Nanobody variants against an Actinomycetospora protein

The target was a thiamine-binding protein domain-containing protein from Actinomycetospora, possibly a single domain of it. The site spanned one side of a helix, several strands and nearby loops.

Target sequence: MDKYRVLLMTDLTRLDDDGLADLYERLTEIGGVPTVPSGVLEVTGTTKATDAREAVAEVGRVLENALTAMNRPCRVIGVQAGEVPTPRA

Starting nanobody: EVQLVESGGGVVQPGGSLRLSCAASGSISSLNNIYWYRQAAGIERELIATIIDNRLHLYVDSVKGRFTISRDNSENTMYLQMNSLRAEDTGLYYCAATSSTRNGPQFYWGQGTLVTVSS

The two are predicted to dock like this:
Amino acid sequence: MDKYRVLLMTDLTRLDDDGLADLYERLTEIGGVPTVPSGVLEVTGTTKATDAREAVAEVGRVLENALTAMNRPCRVIGVQAGEVPTPRA
Amino acid sequence: EVQLVESGGGVVQPGGSLRLSCAASGSISSLNNIYWYRQAAGIERELIATIIDNRLHLYVDSVKGRFTISRDNSENTMYLQMNSLRAEDTGLYYCAATSSTRNGPQFYWGQGTLVTVSS
Repeated sequence: MDKYRVLLMTDLTRLDDDGLADLYERLTEIGGVPTVPSGVLEVTGTTKATDAREAVAEVGRVLENALTAMNRPCRVIGVQAGEVPTPRA
Repeated sequence: EVQLVESGGGVVQPGGSLRLSCAASGSISSLNNIYWYRQAAGIERELIATIIDNRLHLYVDSVKGRFTISRDNSENTMYLQMNSLRAEDTGLYYCAATSSTRNGPQFYWGQGTLVTVSS
């Protein structure tokens, strides 16, 4: 399996700093980073998968579970994914 | 396009401190998130610290209270202050950043700098 970086664009608004910190802690499994660059939540995450579609599905599942636990469900409205090359030490 | 170059890695005793730097060059005007990752031998690279939207500083539990991420916008340089270092902090440390573009966010990686914590 290869490593993928996935960006999910959502329709979730009004997530304050406490919400961002809470979400960050729930996304550690995928190295997830929530941001609100235009007031709307975007999340990046990283996972191993056999292809980009599987990586998007896995990151999306983790995000959806986290937001559901926070009672803040949302819809994913855009995705980007790319394979992450492994740097040499 | 942005280039990131880490420095400041080295050998330090347990309980010691080390400050990593990450110099950004190129078209950096839109860097809005910065990150530090680490990779110990035989394990996956893990995210350990982030500045979100140039204001919110977040850390994973294993480094909270010991590490501090910061940014000096006047020098286009990002930092990781590491205190109370432990043997398990040994690894290759990478900075990373995102910038906003017309085609969505772009993600940039540094080359890594080695930190060894040993007596």

All structures and binding outcomes here were computed, and none was measured. Numbering runs sequentially along each chain rather than by an antibody scheme. Each mutant was made from and compared with the reference, the best design up to that point.

1. Looked at Y35W in CDR1, where tyrosine rested against target Val33. The predicted call was reduced binding. The mutant could not be placed reliably, perhaps because the larger indole did not fit.

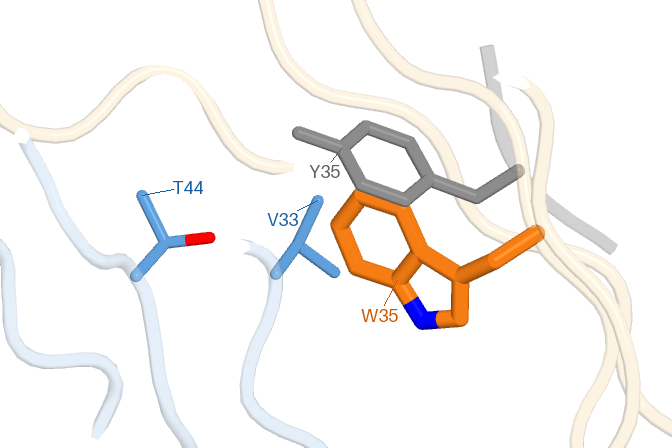
Y35W near target Val33 and Thr44, with the old side chain gray, the new one orange and target residues blue. Dashes in these pictures mark polar contacts in a single prediction; only those that persist from model to model count as bonds in the text.

2. L56R replaced a CDR2 leucine lying against Asp17 and Leu20 of the target helix. Set against the reference, its predicted binding was inferior. No dependable pose emerged. Arginine could in principle pair with Asp17, but compact nonpolar packing probably mattered more.

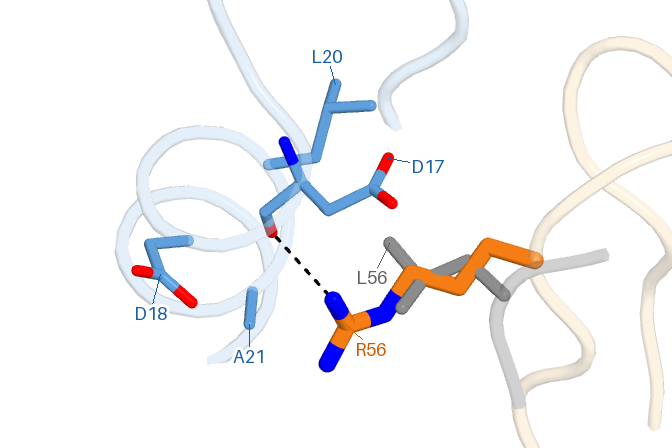
L56R beside target Asp17, Leu20 and Ala21.

3. P105Y changed a CDR3 proline that touched target Leu7. Given this mutation, binding was expected to improve, and the mutant became the reference. Tyrosine lay against target Arg5, Gln80 and Ala81 and hydrogen-bonded to the Gln80 backbone. Its longer reach and hydroxyl likely engaged more of the strand surface.

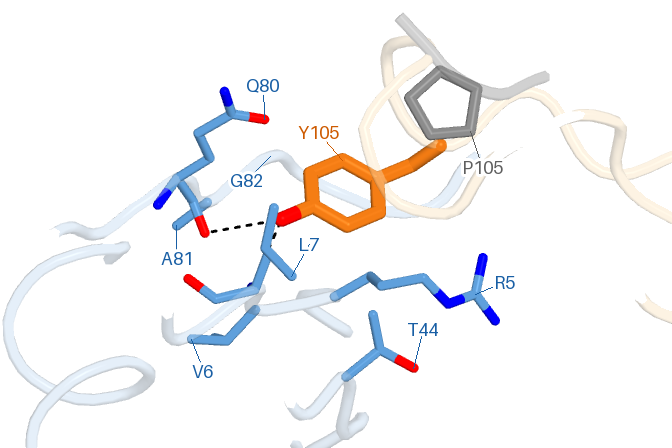
P105Y near target Arg5, Leu7, Gln80 and Ala81, with the old binder laid onto the new pose.

4. D53L altered a CDR2 aspartate that only grazed target Thr35 and Val36. In the model, it seemed highly unfavorable to binding. No convincing complex formed, a loss that such faint contacts did not explain.

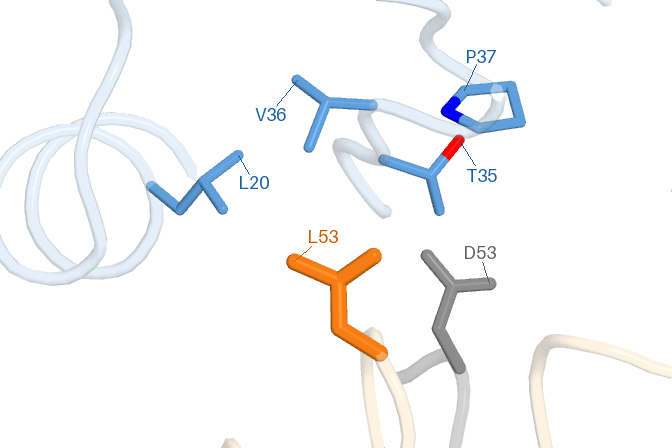
D53L near target Leu20, Thr35, Val36 and Pro37.

5. T50V removed the hydroxyl of a CDR2 threonine that both touched and hydrogen-bonded to target Tyr24. It was expected to weaken the complex. The similarly sized valine kept the packing without the bond, and binder Leu47 and Tyr105 each lost a contact. New hydrogen bonds from binder Asp53 to target Thr35 and Val36 apparently did not compensate.

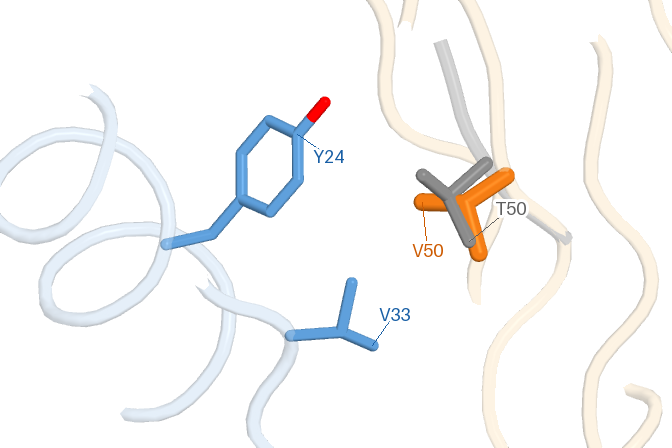
T50V beside target Tyr24 and Val33.

6. F107D was made in CDR3, where phenylalanine leaned on target Arg5. The computed outcome was an improvement, and the mutation was carried forward. Aspartate held no persistent contact, and binder Tyr105 left target Ala81. A negative charge near Arg5 may have helped, though the contacts did not establish this.

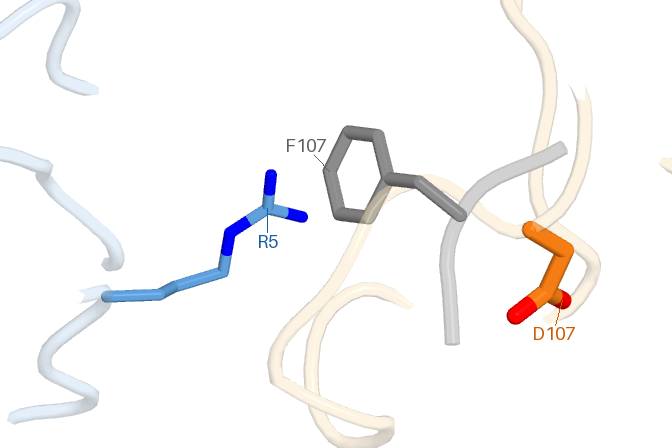
F107D beside target Arg5.

7. Looked at T50L, again replacing the threonine bonded to target Tyr24. The prediction was sharply reduced binding. The mutant had no reliable pose. Leucine could not supply the hydrogen bond, and its extra bulk probably crowded the tyrosine.

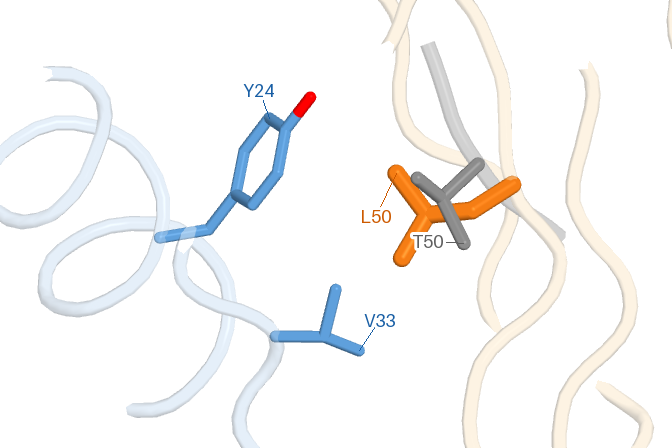
T50L beside target Tyr24 and Val33.

8. T50M put a flexible, unbranched side chain at the same contact with target Tyr24. Its modelled binding was far inferior to that of the reference. Again no pose was trustworthy, suggesting that flexibility could not offset added length and a missing hydroxyl.

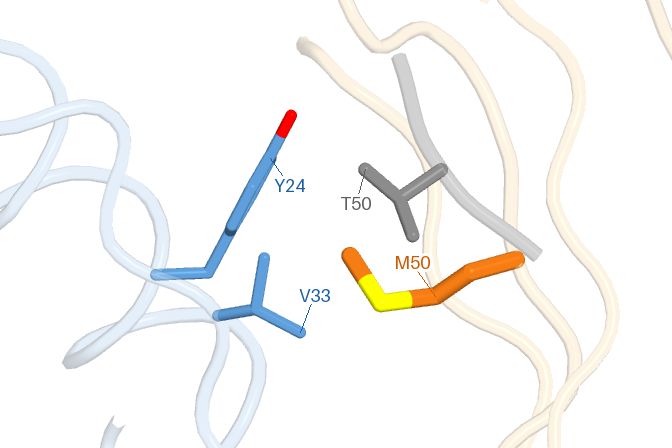
T50M beside target Tyr24 and Val33.

9. L58I changed a CDR2 leucine seated on target Ala21 and Tyr24. Given this isomer, the model expected greatly diminished binding. It found no convincing placement. Moving the branch closer to the backbone may have spoiled the fit against the helix, despite similar hydrophobicity.

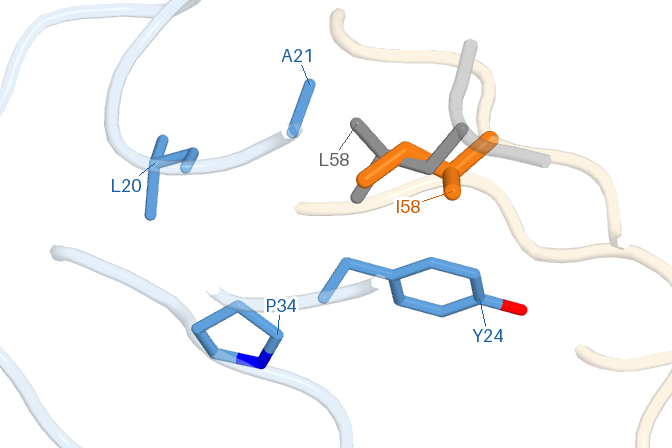
L58I near target Leu20, Ala21, Tyr24 and Pro34.

10. L56Y brought a ring to the leucine contact with target Asp17 and Leu20. Placed in the reference, it appeared strongly unfavorable to predicted binding. The bound arrangement became uncertain, possibly because a broad, rigid ring sat poorly on the helix.

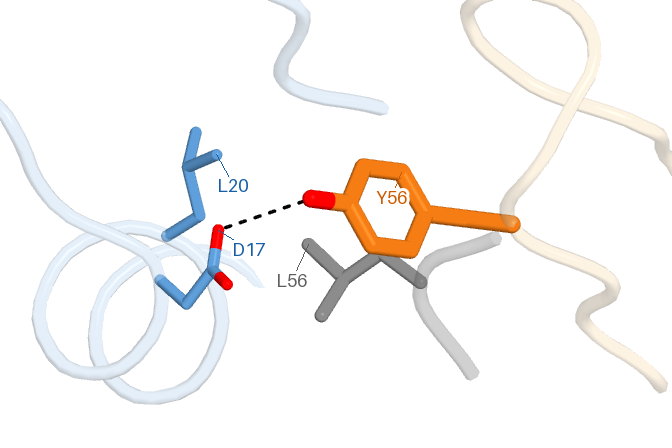
L56Y beside target Asp17 and Leu20.

11. R102A shortened a CDR3 arginine that touched target Leu7 and formed a salt bridge with target Glu42. The complex was expected to weaken. Alanine made no lasting contact, while binder Tyr105 took up contacts with both target residues and binder Asp107 met target Arg5. These adjustments seemingly fell short of replacing the arginine.

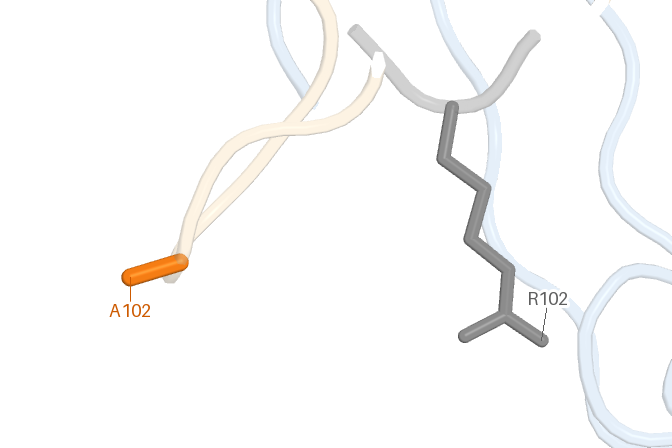
R102A with the old binder laid onto the new pose and no target residue close enough to draw.

12. R55Y was made in CDR2, where arginine formed a salt bridge with target Asp17. The predicted outcome was a steep decline. No credible pose remained, plausibly because neutral tyrosine could not replace the charge pair.

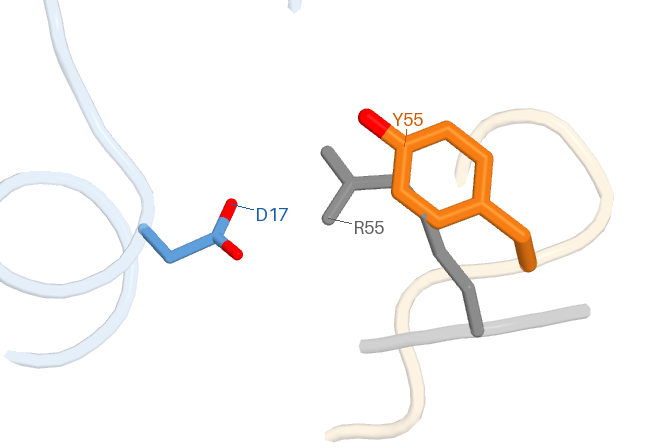
R55Y beside target Asp17.

13. Looked at Q106S, at a CDR3 glutamine that only brushed target Arg5. The predicted call was enhanced binding, and this mutant became the reference. Serine had no regular partner, but the pose shifted. Binder Tyr37 gained a hydrogen bond to target Arg5, binder Asp53 gained one to the target Val36 backbone, and binder Tyr94 settled against target Pro87. The benefit was probably indirect.

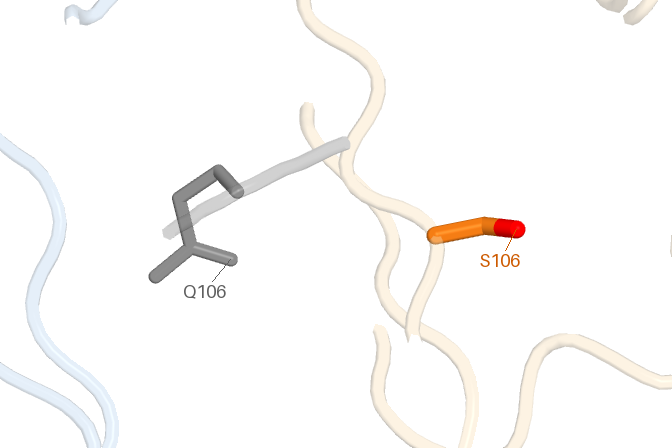
Q106S with the old binder laid onto the new pose and no target residue near enough to show.

14. Y35F removed the hydroxyl from the ring resting on target Val33. Compared with the reference, computed binding was far inferior. The ring still met Val33, but the pose moved. Binder Arg102 gained contact with target Leu7, while binder Tyr37 lost its bond to target Arg5, and binder Thr50 and Asp53 lost packing against target Val33 and Thr35, respectively. The hydroxyl may have helped position its neighbors.

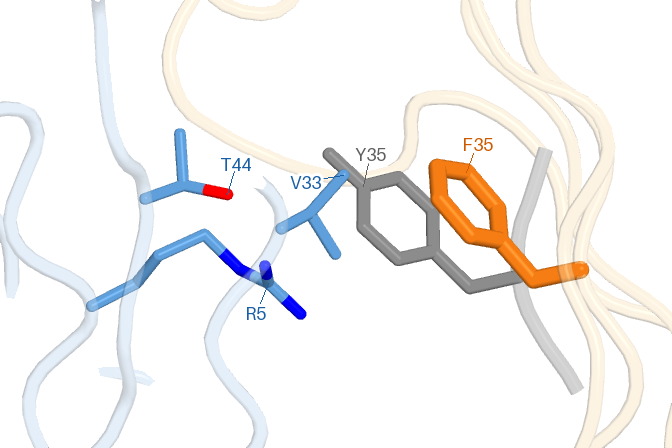
Y35F near target Arg5, Val33 and Thr44.

15. L56F replaced the leucine on target Asp17 and Leu20 with a nonpolar ring. Given this mutation, much poorer binding was expected. No reliable complex emerged. Together with L56Y, this pointed to ring size or shape as the likely problem, rather than the tyrosine hydroxyl.

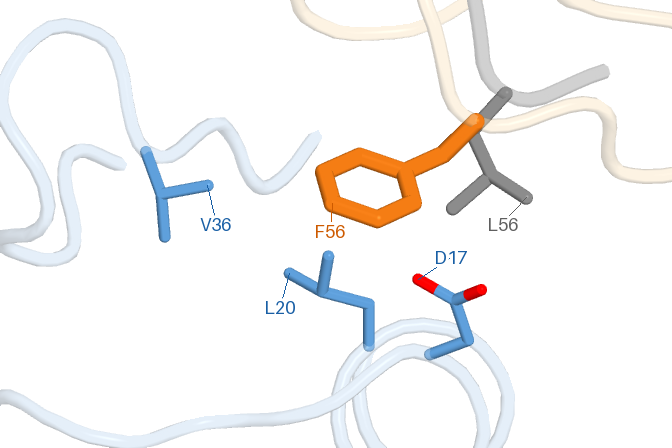
L56F near target Asp17, Leu20 and Val36.

16. L58R changed the leucine that lay on target Ala21 and Tyr24 and bonded to the latter through its backbone. It seemed very unfavorable to modelled binding. Arginine still touched Tyr24 and gained a salt bridge with target Glu25, but the Ala21 contact and backbone bond disappeared. Tyr24 also lost its hydrogen bond with binder Thr50 and its packing with binder Leu47. Disrupting this cluster apparently outweighed the new charge pair and the contacts gained elsewhere.

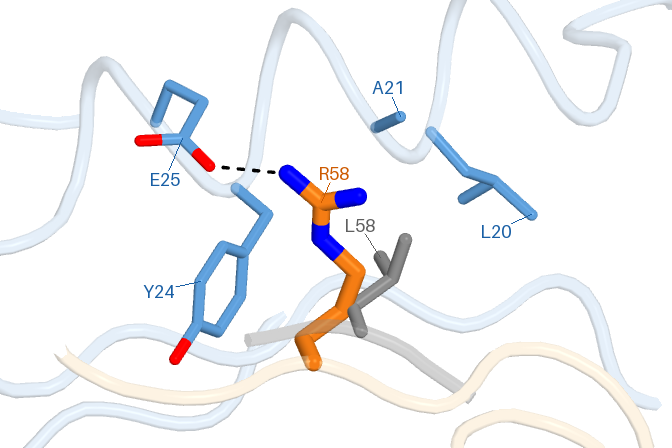
L58R near target Leu20, Ala21, Tyr24 and Glu25.

17. D107K reversed the charge of an aspartate that by then formed a salt bridge with target Arg5. It was expected to weaken the complex greatly. The mutant could not be placed with confidence, consistent with repulsion between lysine and Arg5.

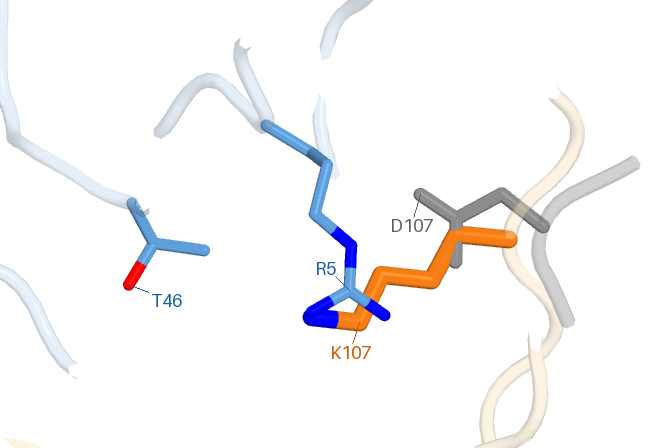
D107K near target Arg5 and Thr46, with the mutant laid onto the earlier pose.

The best design in the series carried P105Y, Q106S and F107D. Its predicted binding ranked far above that of the start, and its interface was modelled with moderate confidence.

Final nanobody: EVQLVESGGGVVQPGGSLRLSCAASGSISSLNNIYWYRQAAGIERELIATIIDNRLHLYVDSVKGRFTISRDNSENTMYLQMNSLRAEDTGLYYCAATSSTRNGYSDYWGQGTLVTVSS

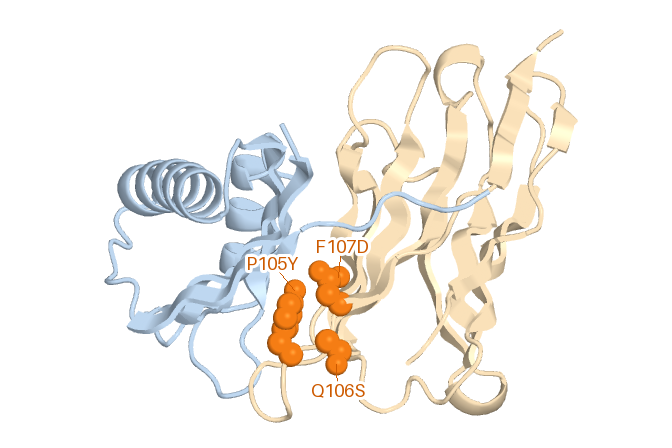
The whole final complex, with the target pale blue, the binder pale orange and side chains that differ from the start as orange spheres.

Against the target helix, the predictions favored a closely fitted CDR2: arginine at 55 opposite target Asp17, leucine at 56 and 58, and a small, hydroxyl-bearing threonine at 50 for target Tyr24. Along target Val33 to Val36, they favored binder Tyr35 and Asp53. Binder Ile52 also packed there but was never varied.

In CDR3, they favored tyrosine at 105, which ended against target Leu7, a small serine at 106, and an acid at 107 facing target Arg5. Arginine was preferred to alanine at 102, although its partners changed with the pose.

The predictions argued against bulk or loss of the hydroxyl at binder positions 35 and 50, rings or arginine at 56, isoleucine or arginine at 58, the neutral replacements tried at 53 and 55, and positive charge at 107.